# Refining a minibinder against a Roseicella cupin protein

The target, a cupin domain-containing protein from Roseicella (possibly one domain of it): MHSHQVIDGTHLCFSDRCGTTARVAAQHRRQTATGPQDPKGRYAMDDVTIRPAAGRTTKPAPAASFTGTVLQDSLATPEAPSRTSATLVTFTPGARTNWHHHKTRQVLVATHGTGMVQVKGKPPRWLRAGDVAVVPPGIVHWHGAIAGQLFAHISFVETDGPDNTTWLEPVEEAEYRSVAVAPEG

The starting design, a 68-residue minibinder: MSRRERFERIAEEIADALRGDPSFREFVALLVASASDENIDGYLEAILLFLARRDPRVYREIERRLRR

The two are predicted to dock like this:
């Protein structure tokens, strides 16, 4: 948050409290129209929003970027000034990402089962429920379930727009099997 | 009863328990079709995890029956 050293024009309002809800922009916002208004819009501005797990939409992950059946639940999307993107990712046994990297760091919080994360050229590391992996920006890696077991994690990345992720080649089955069954202590 | 047959029976029971949710039934069918004989236990765990996320009450009922 930049201090408002230079103030004018409601410029700072594409977010939080400054942007104000669907009422954006100077004067063209319905500042006075907040009387009988959408309760959801008011909740979003000054209260917590609860999105129940039962109501979440689950989608298959793109086949071009994943091997095996992988399911994704969007938990949070970036809304300026927030850059937070959070996705719950569930890998069925044997499923994994392609090699990839991000412009910002990726934080993986394991929530269920046992998985693996590996930086290209480095030994693989196990990731168990409760563990956290932090992958620096630009570091080529993959992650997914170990063989024979389901794995789920929440993925956090900070993004300002599209193309935060560069997807590379799949992790070949033989390479996967060589590391997913030979854990590194 | 083979492990595969037991898996398929349990998965069908789970899908039927939430028959008012066609998208959940489709997910269960996808997971059953994706499972191999070597990975069945992991896929059953996945189905139960998704059931618990969707309807904890039904999950507990199913889990109780599977343990006894």
């Amino acid at each position: 948050m930049h201090s408002h050293q230079v103030i004018d024009g409601t410029h700072l309002c594409f977010s939080d409290r400054c942007g104000t809800t669907a009422r954006v922009a100077a004067q063209h916002r319905r500042q006075t129209a907040t009387g009988p208004q959408d309760p959801k819009g008011r909740y979003a501005m000054d209260d917590v929003t609860i999105r129940p797990a039962a109501g979440r939409t689950t989608k298959p992950a793109p086949a071009a970027s994943f091997t095996g059946t992988v399911l994704q639940d969007s938990l949070a999307t970036p809304e300026a000034p927030s850059r937070t993107s959070a996705t719950l990712v569930t890998f069925t046994p044997g499923a994994r990402t392609n090699w990839h990297h991000h412009k910002t760091r990726q934080v993986l919080v394991a929530t269920h089962g046992t998985g693996m994360v590996q930086v290209k050229g480095k030994p693989p590391r196990w990731l168990r429920a409760g563990d956290v992996a932090v992958v620096p920006p630009g570091i080529v890696h993959w992650h997914g379930a170990i063989a024979g077991q389901l794995f789920a994690h929440i993925s956090f990345v900070e993004t300002d727009g599209p193309d935060n992720t560069t997807w590379l080649e799949p992790v070949e089955e033989a390479e996967y099997r060589s590391v997913a069954v030979a854990p590194e202590g | 009863m083979s492990r595969r047959e037991r898996f398929e029976r349990i998965a069908e029971e789970i899908a039927d328990a939430l028959r008012g949710d066609p998208s959940f039934r489709e997910f269960v069918a996808l997971l059953v079709a994706s499972a191999s004989d070597e990975n069945i236990d992991g896929y059953l765990e996945a189905i139960l995890l998704f059931l618990a996320r969707r309807d904890p009450r039904v999950y507990r009922e199913i889990e109780r029956r599977l343990r006894r």

The target site combined strand residues Leu71, Leu88, Thr90, Thr111, His112 and Ala152 with loop residues Ala53 to Pro60, Thr69, Thr92, Pro93 and Leu150. All structures and binding effects here were computed, and only experiments could confirm them.

Each round tested one swap in the binder against the parent, the best design up to that point.

## Round 1: Tyr43Phe

Tyr43Phe, in helix 3, was expected to help. The starting design had no reliable pose, whereas the variant settled with Phe43 against target Thr92 and Pro93. The swap removed only a hydroxyl, suggesting that this patch preferred a wholly nonpolar ring. The variant became the parent.

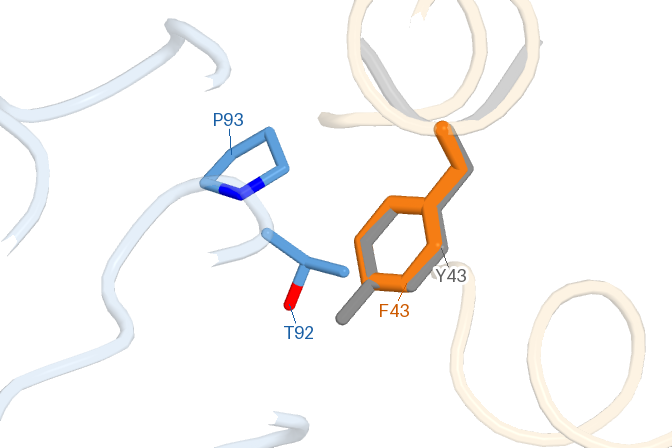
Tyr43Phe near target Thr92 and Pro93, with the old binder overlaid on the new pose; close-ups show the old side chain gray, the new one orange and target residues blue. In every panel, a dashed line is a polar contact in that particular model; a bond that most other predictions lack is treated as absent in the text.

## Round 2: Leu49Ile

Leu49Ile, also in helix 3, scored below the parent and was dropped. Both side chains lay against target His112 and Leu150, but the pose moved. Isoleucine branches closer to the backbone, which may have worsened the fit or strained the helix.

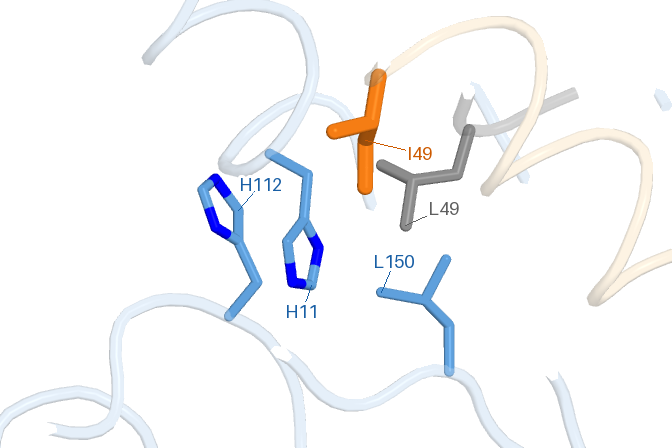
Leu49Ile with target His11, His112 and Leu150.

## Round 3: Phe50Leu

The calculation strongly favored Phe50Leu, and this helix 3 swap was kept. Phe50 had touched target Thr58, Leu71 and Thr90, while Leu50 touched only Leu71. The lost contacts did not explain the gain, though a smaller side chain may have let the helix sit more comfortably.

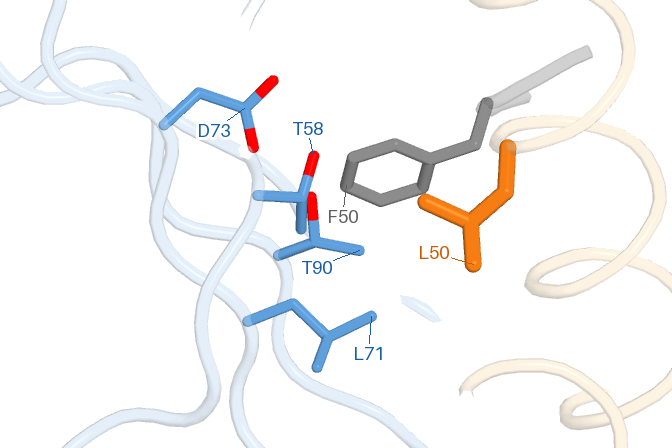
Phe50Leu with target Thr58, Leu71, Asp73 and Thr90.

## Round 4: Phe43Ile

Phe43Ile was expected to hurt badly and was discarded. Phe43 had rested on target Thr92 and Pro93, but with isoleucine no dependable pose emerged. Together with round 1, this suggested that the position needed a ring both flat and nonpolar.

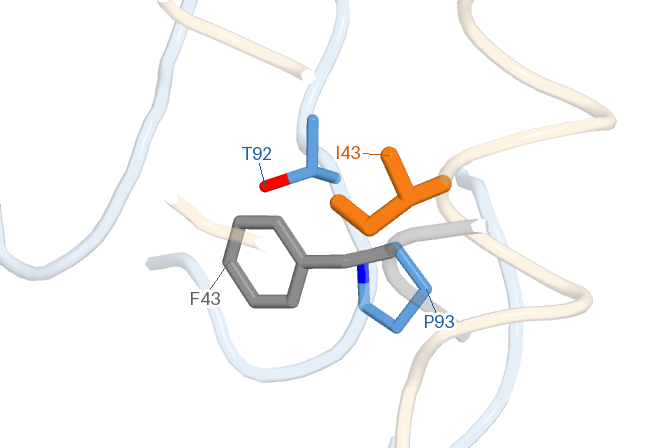
Phe43Ile with target Thr92 and Pro93.

## Round 5: Leu49Val

Leu49Val was expected to reduce affinity, so the parent stood. The shorter valine still reached target Leu150 but lost the packing on His112. In the shifted pose, binder Glu45 hydrogen-bonded to that histidine, apparently without making up the difference.

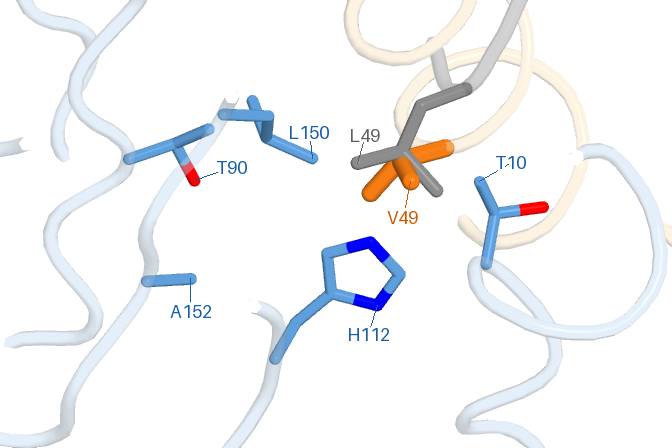
Leu49Val with target Thr10, Thr90, His112, Leu150 and Ala152.

## Round 6: Arg53Glu

Arg53Glu, in helix 3, was predicted to be very harmful and was rejected. Arg53 had packed on target Leu88, hydrogen-bonded to Thr90 and made a backbone-to-backbone hydrogen bond with Ala54. It also lay near the positive target Arg56, so reversing its charge might have looked attractive. Yet glutamate left no reliable pose, suggesting that arginine's reach and hydrogen bonding outweighed any repulsion.

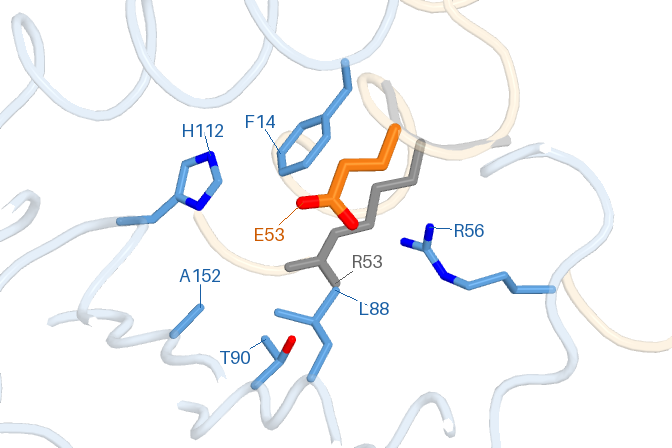
Arg53Glu overlaid on the parent's pose, with target Phe14, Arg56, Leu88, Thr90, His112 and Ala152.

## Round 7: Gly42Glu

Gly42Glu scored far below the parent and was set aside. Gly42, in helix 3, had only grazed target Pro93, Gly148 and Leu150. Glutamate pressed on Pro93 and the binder shifted: its Arg54 gained a hydrogen bond to target Thr58, but its Glu38 lost a salt bridge to target Arg177 and its Asn39 left Pro93. There was probably little room here for a large, charged group.

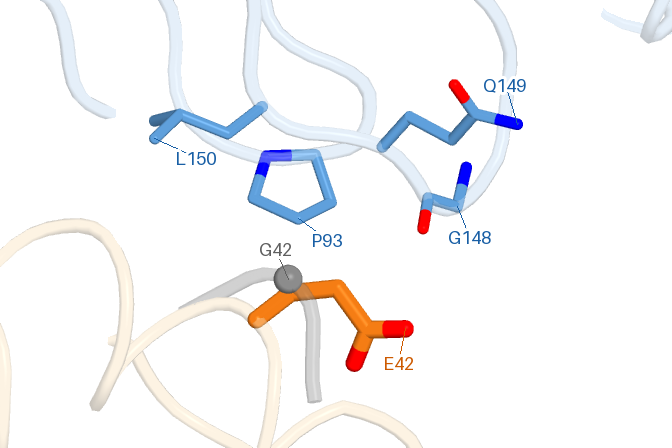
Gly42Glu with target Pro93, Gly148, Gln149 and Leu150.

## Round 8: Arg53Leu

Arg53Leu was strongly disfavored by the calculation, leaving the parent unchanged. Leucine kept the packing on target Leu88 but lost the hydrogen bonds to Thr90 and Ala54. The binder moved, gaining contacts with target Lys59 and Thr58 while losing the Arg177 salt bridge and its Leu50 contact with target Leu71. As in round 6, removing the positive charge did not pay, probably because arginine's polar tip helped anchor the helix.

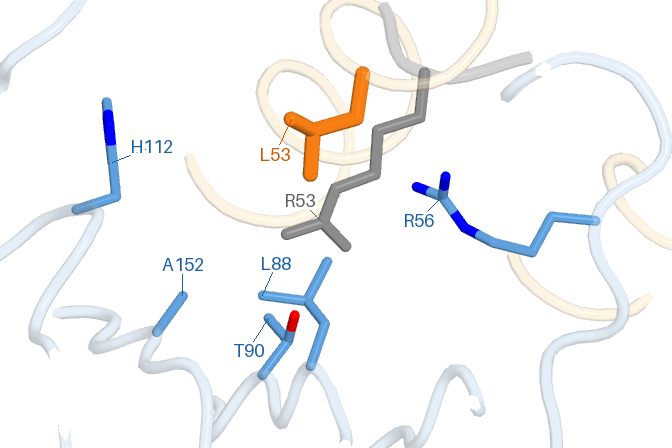
Arg53Leu with target Arg56, Leu88, Thr90, His112 and Ala152.

## Round 9: Ser34Leu

Ser34Leu, in helix 2, was expected to reduce affinity sharply and was not kept. Serine had hydrogen-bonded to target Thr69, which leucine merely brushed. Binder Leu30 also came off Thr69 as the pose changed, although binder Arg54 found the backbone of target Arg56. The added bulk may have displaced helix 2.

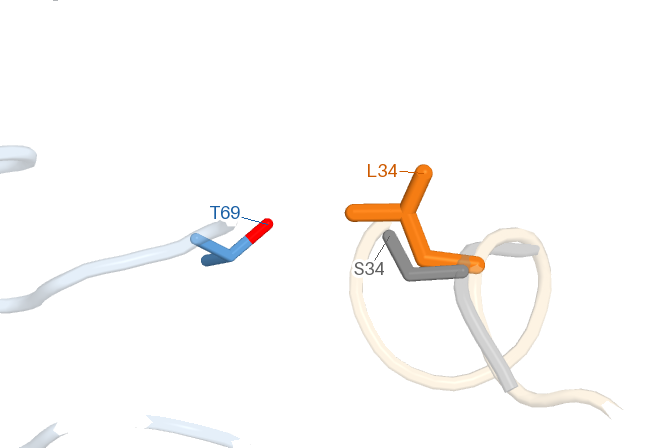
Ser34Leu with target Thr69, the old binder overlaid on the new pose.

## Round 10: Leu49Glu

The calculation weighed heavily against Leu49Glu, which was dropped. Where leucine had packed on target His112 and Leu150, glutamate gave no trustworthy pose. Burying a charge against that surface was probably costly, since the charge would have to shed its surrounding water.

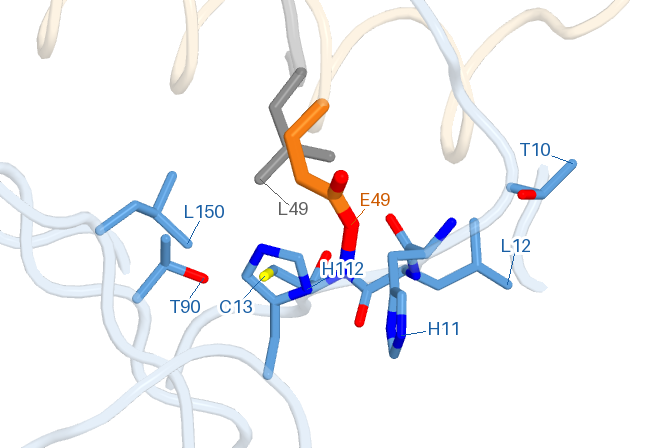
Leu49Glu with target Thr10, His11, Leu12, Cys13, Thr90, His112 and Leu150.

## Round 11: Pro56Gln

Pro56Gln, in helix 4, was predicted to be harmless but no real improvement, so the parent stayed. The pose moved, but neither residue made lasting contact with the target, which probably explained the indifference.

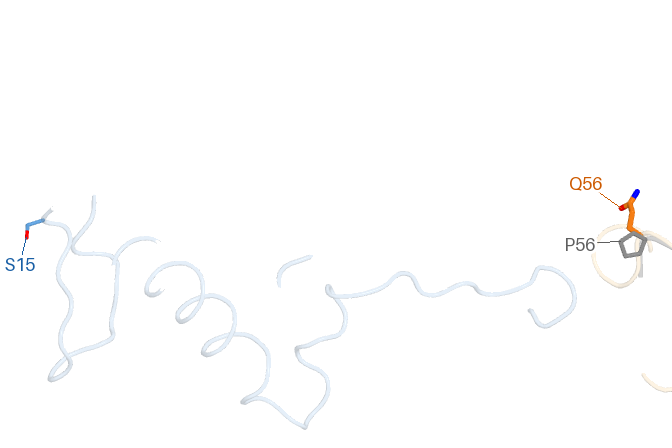
Pro56Gln with target Ser15.

## Round 12: Leu49Ile

Leu49Ile, now tested with Leu50 present, again scored below the parent and was discarded. Isoleucine retained the packing on target His112 and Leu150. As the pose shifted, binder Glu45 gained a hydrogen bond to target His112, and binder Glu38 lost its salt bridge to target Arg177. The repeat supported a preference for leucine's shape.

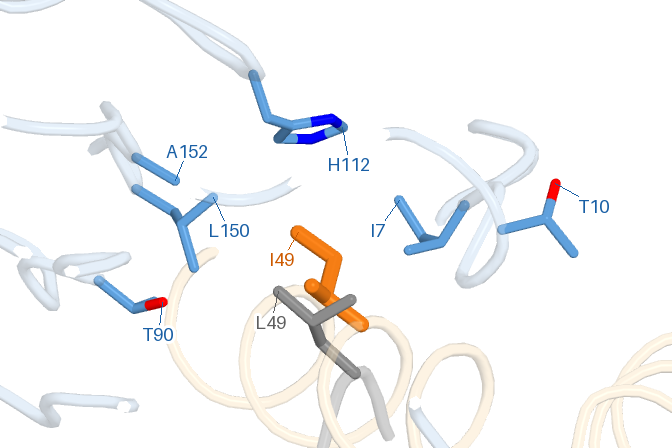
Leu49Ile with target Ile7, Thr10, Thr90, His112, Leu150 and Ala152.

## Round 13: Leu30Asn

Leu30Asn, in helix 2, was expected to hurt and was rejected. Leucine had leaned on target Thr69, while asparagine found no steady partner. The binder shifted, bringing its Leu31 onto target Leu71 but breaking its Ser34 hydrogen bond to target Thr69. A short polar side chain seemed unable to cover this surface.

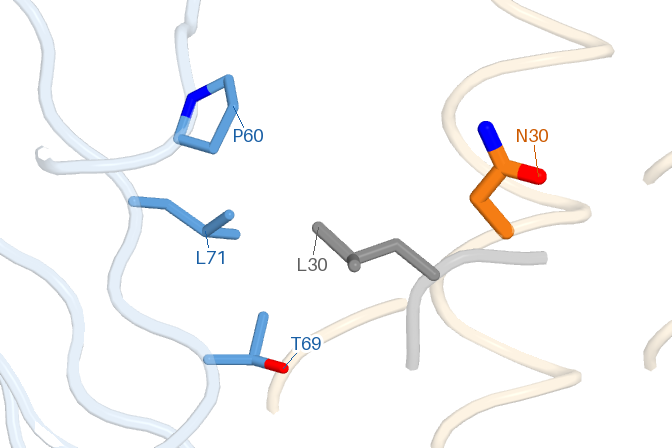
Leu30Asn with target Pro60, Thr69 and Leu71.

## Round 14: Asn39His

Asn39His, in a binder loop, scored about level with the parent and was not adopted. Histidine kept asparagine's contact with target Pro93 and added Gly148, while binder Leu31 reached target Thr92 in an altered pose. The extra contacts brought no clear predicted benefit.

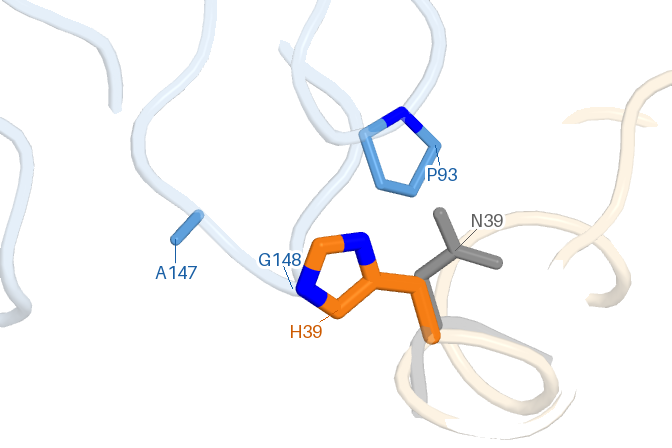
Asn39His with target Pro93, Ala147 and Gly148, the old binder overlaid on the new pose.

## Round 15: Phe27Ile

Phe27Ile, in helix 2, was expected to enhance affinity and gave a new parent. Phenylalanine had touched target Thr58, Pro60 and Leu71; isoleucine gave up Pro60. In the adjusted pose, however, binder Leu30 reached that proline and binder Leu31 met target Leu71. Trimming the ring may have let neighboring side chains settle onto the target.

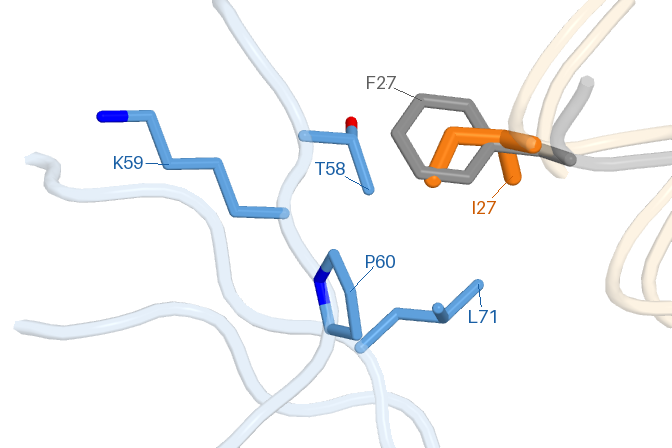
Phe27Ile with target Thr58, Lys59, Pro60 and Leu71.

## Round 16: Leu49Pro

Leu49Pro was predicted to be severely harmful and was discarded. Leucine's packing on target His112 and Leu150 gave way to no reliable pose. Proline lacks the backbone NH that a helix uses for hydrogen bonding, so it probably distorted helix 3 as well as shortening the side chain.

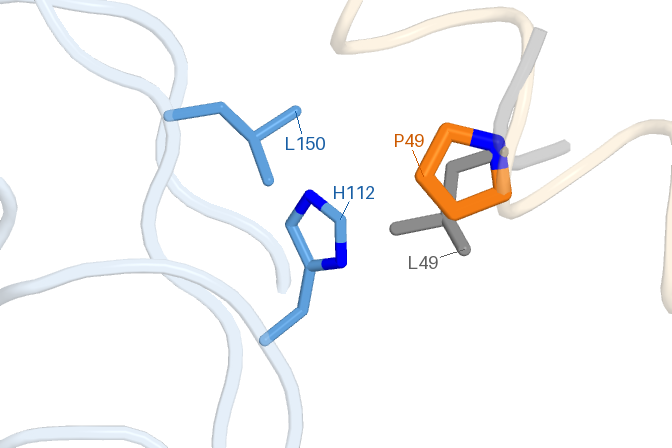
Leu49Pro with target His112 and Leu150.

## Round 17: Leu30Tyr

Leu30Tyr was favored by the calculation and carried forward. Tyrosine kept leucine's contacts with target Pro60 and Thr69 and extended to Leu71. The pose shifted, with binder Ile27, Phe43 and Ala46 gaining target Pro60, Thr69 and Leu150, respectively. Binder Ser34 lost its hydrogen bond, and binder Asn39 and Phe43 left target Pro93. The broad ring seemed to supply the coverage that asparagine had lacked.

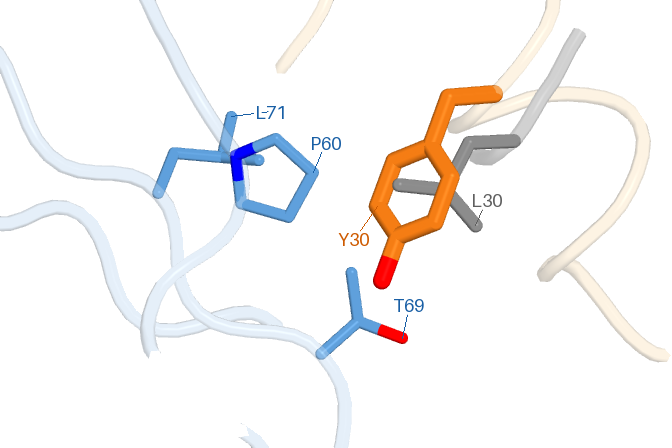
Leu30Tyr with target Pro60, Thr69 and Leu71.

## The final design

The best design came from round 17 and combined Tyr43Phe, Phe50Leu, Phe27Ile and Leu30Tyr. It scored far above the start, with a confidently predicted interface.

Its sequence: MSRRERFERIAEEIADALRGDPSFREIVAYLVASASDENIDGFLEAILLLLARRDPRVYREIERRLRR

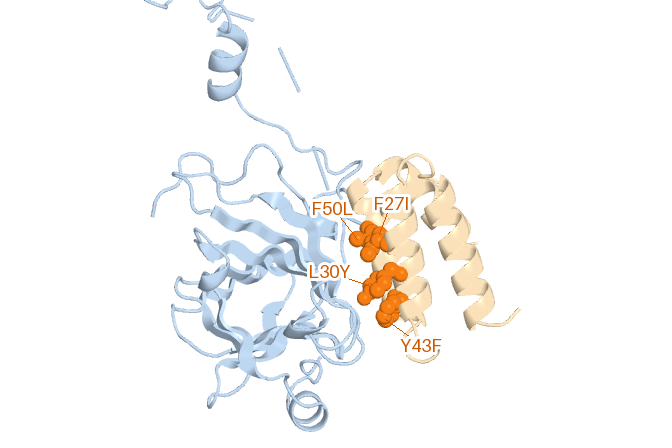
The final complex, with the target pale blue, the binder pale orange and side chains that differ from the start as orange spheres.

## What this target wants from a binder

The predictions favored a largely nonpolar face across helices 2 and 3. On helix 2, binder Ile27, Tyr30 and Leu31 converged on target Leu71. Position 27, also touching target Thr58, Lys59 and Pro60, did better with a compact hydrophobic side chain, and position 30 with a broad ring.

On helix 3, the calculation preferred phenylalanine at 43, against target Thr69 and Thr92; leucine at 49, against His112 and Leu150; and leucine at 50, against Thr58 and Leu71. Binder Ala46 also covered target Leu150. Position 53 favored arginine, long enough to pack on target Leu88 and hydrogen-bond to Thr90. Further modelled hydrogen bonds joined binder Glu45 to target His112, and binder Arg54 to target Thr58 and the Arg56 backbone, though neither binder position was varied.

The predictions argued against tyrosine or isoleucine at 43, early branching, negative charge or proline at 49, glutamate or leucine at 53, and asparagine at 30. They also disfavored enlarging Ser34 to leucine or Gly42 to glutamate. Overall, they appeared to reward side chains that let both helices fit, even when an individual residue gave up contacts.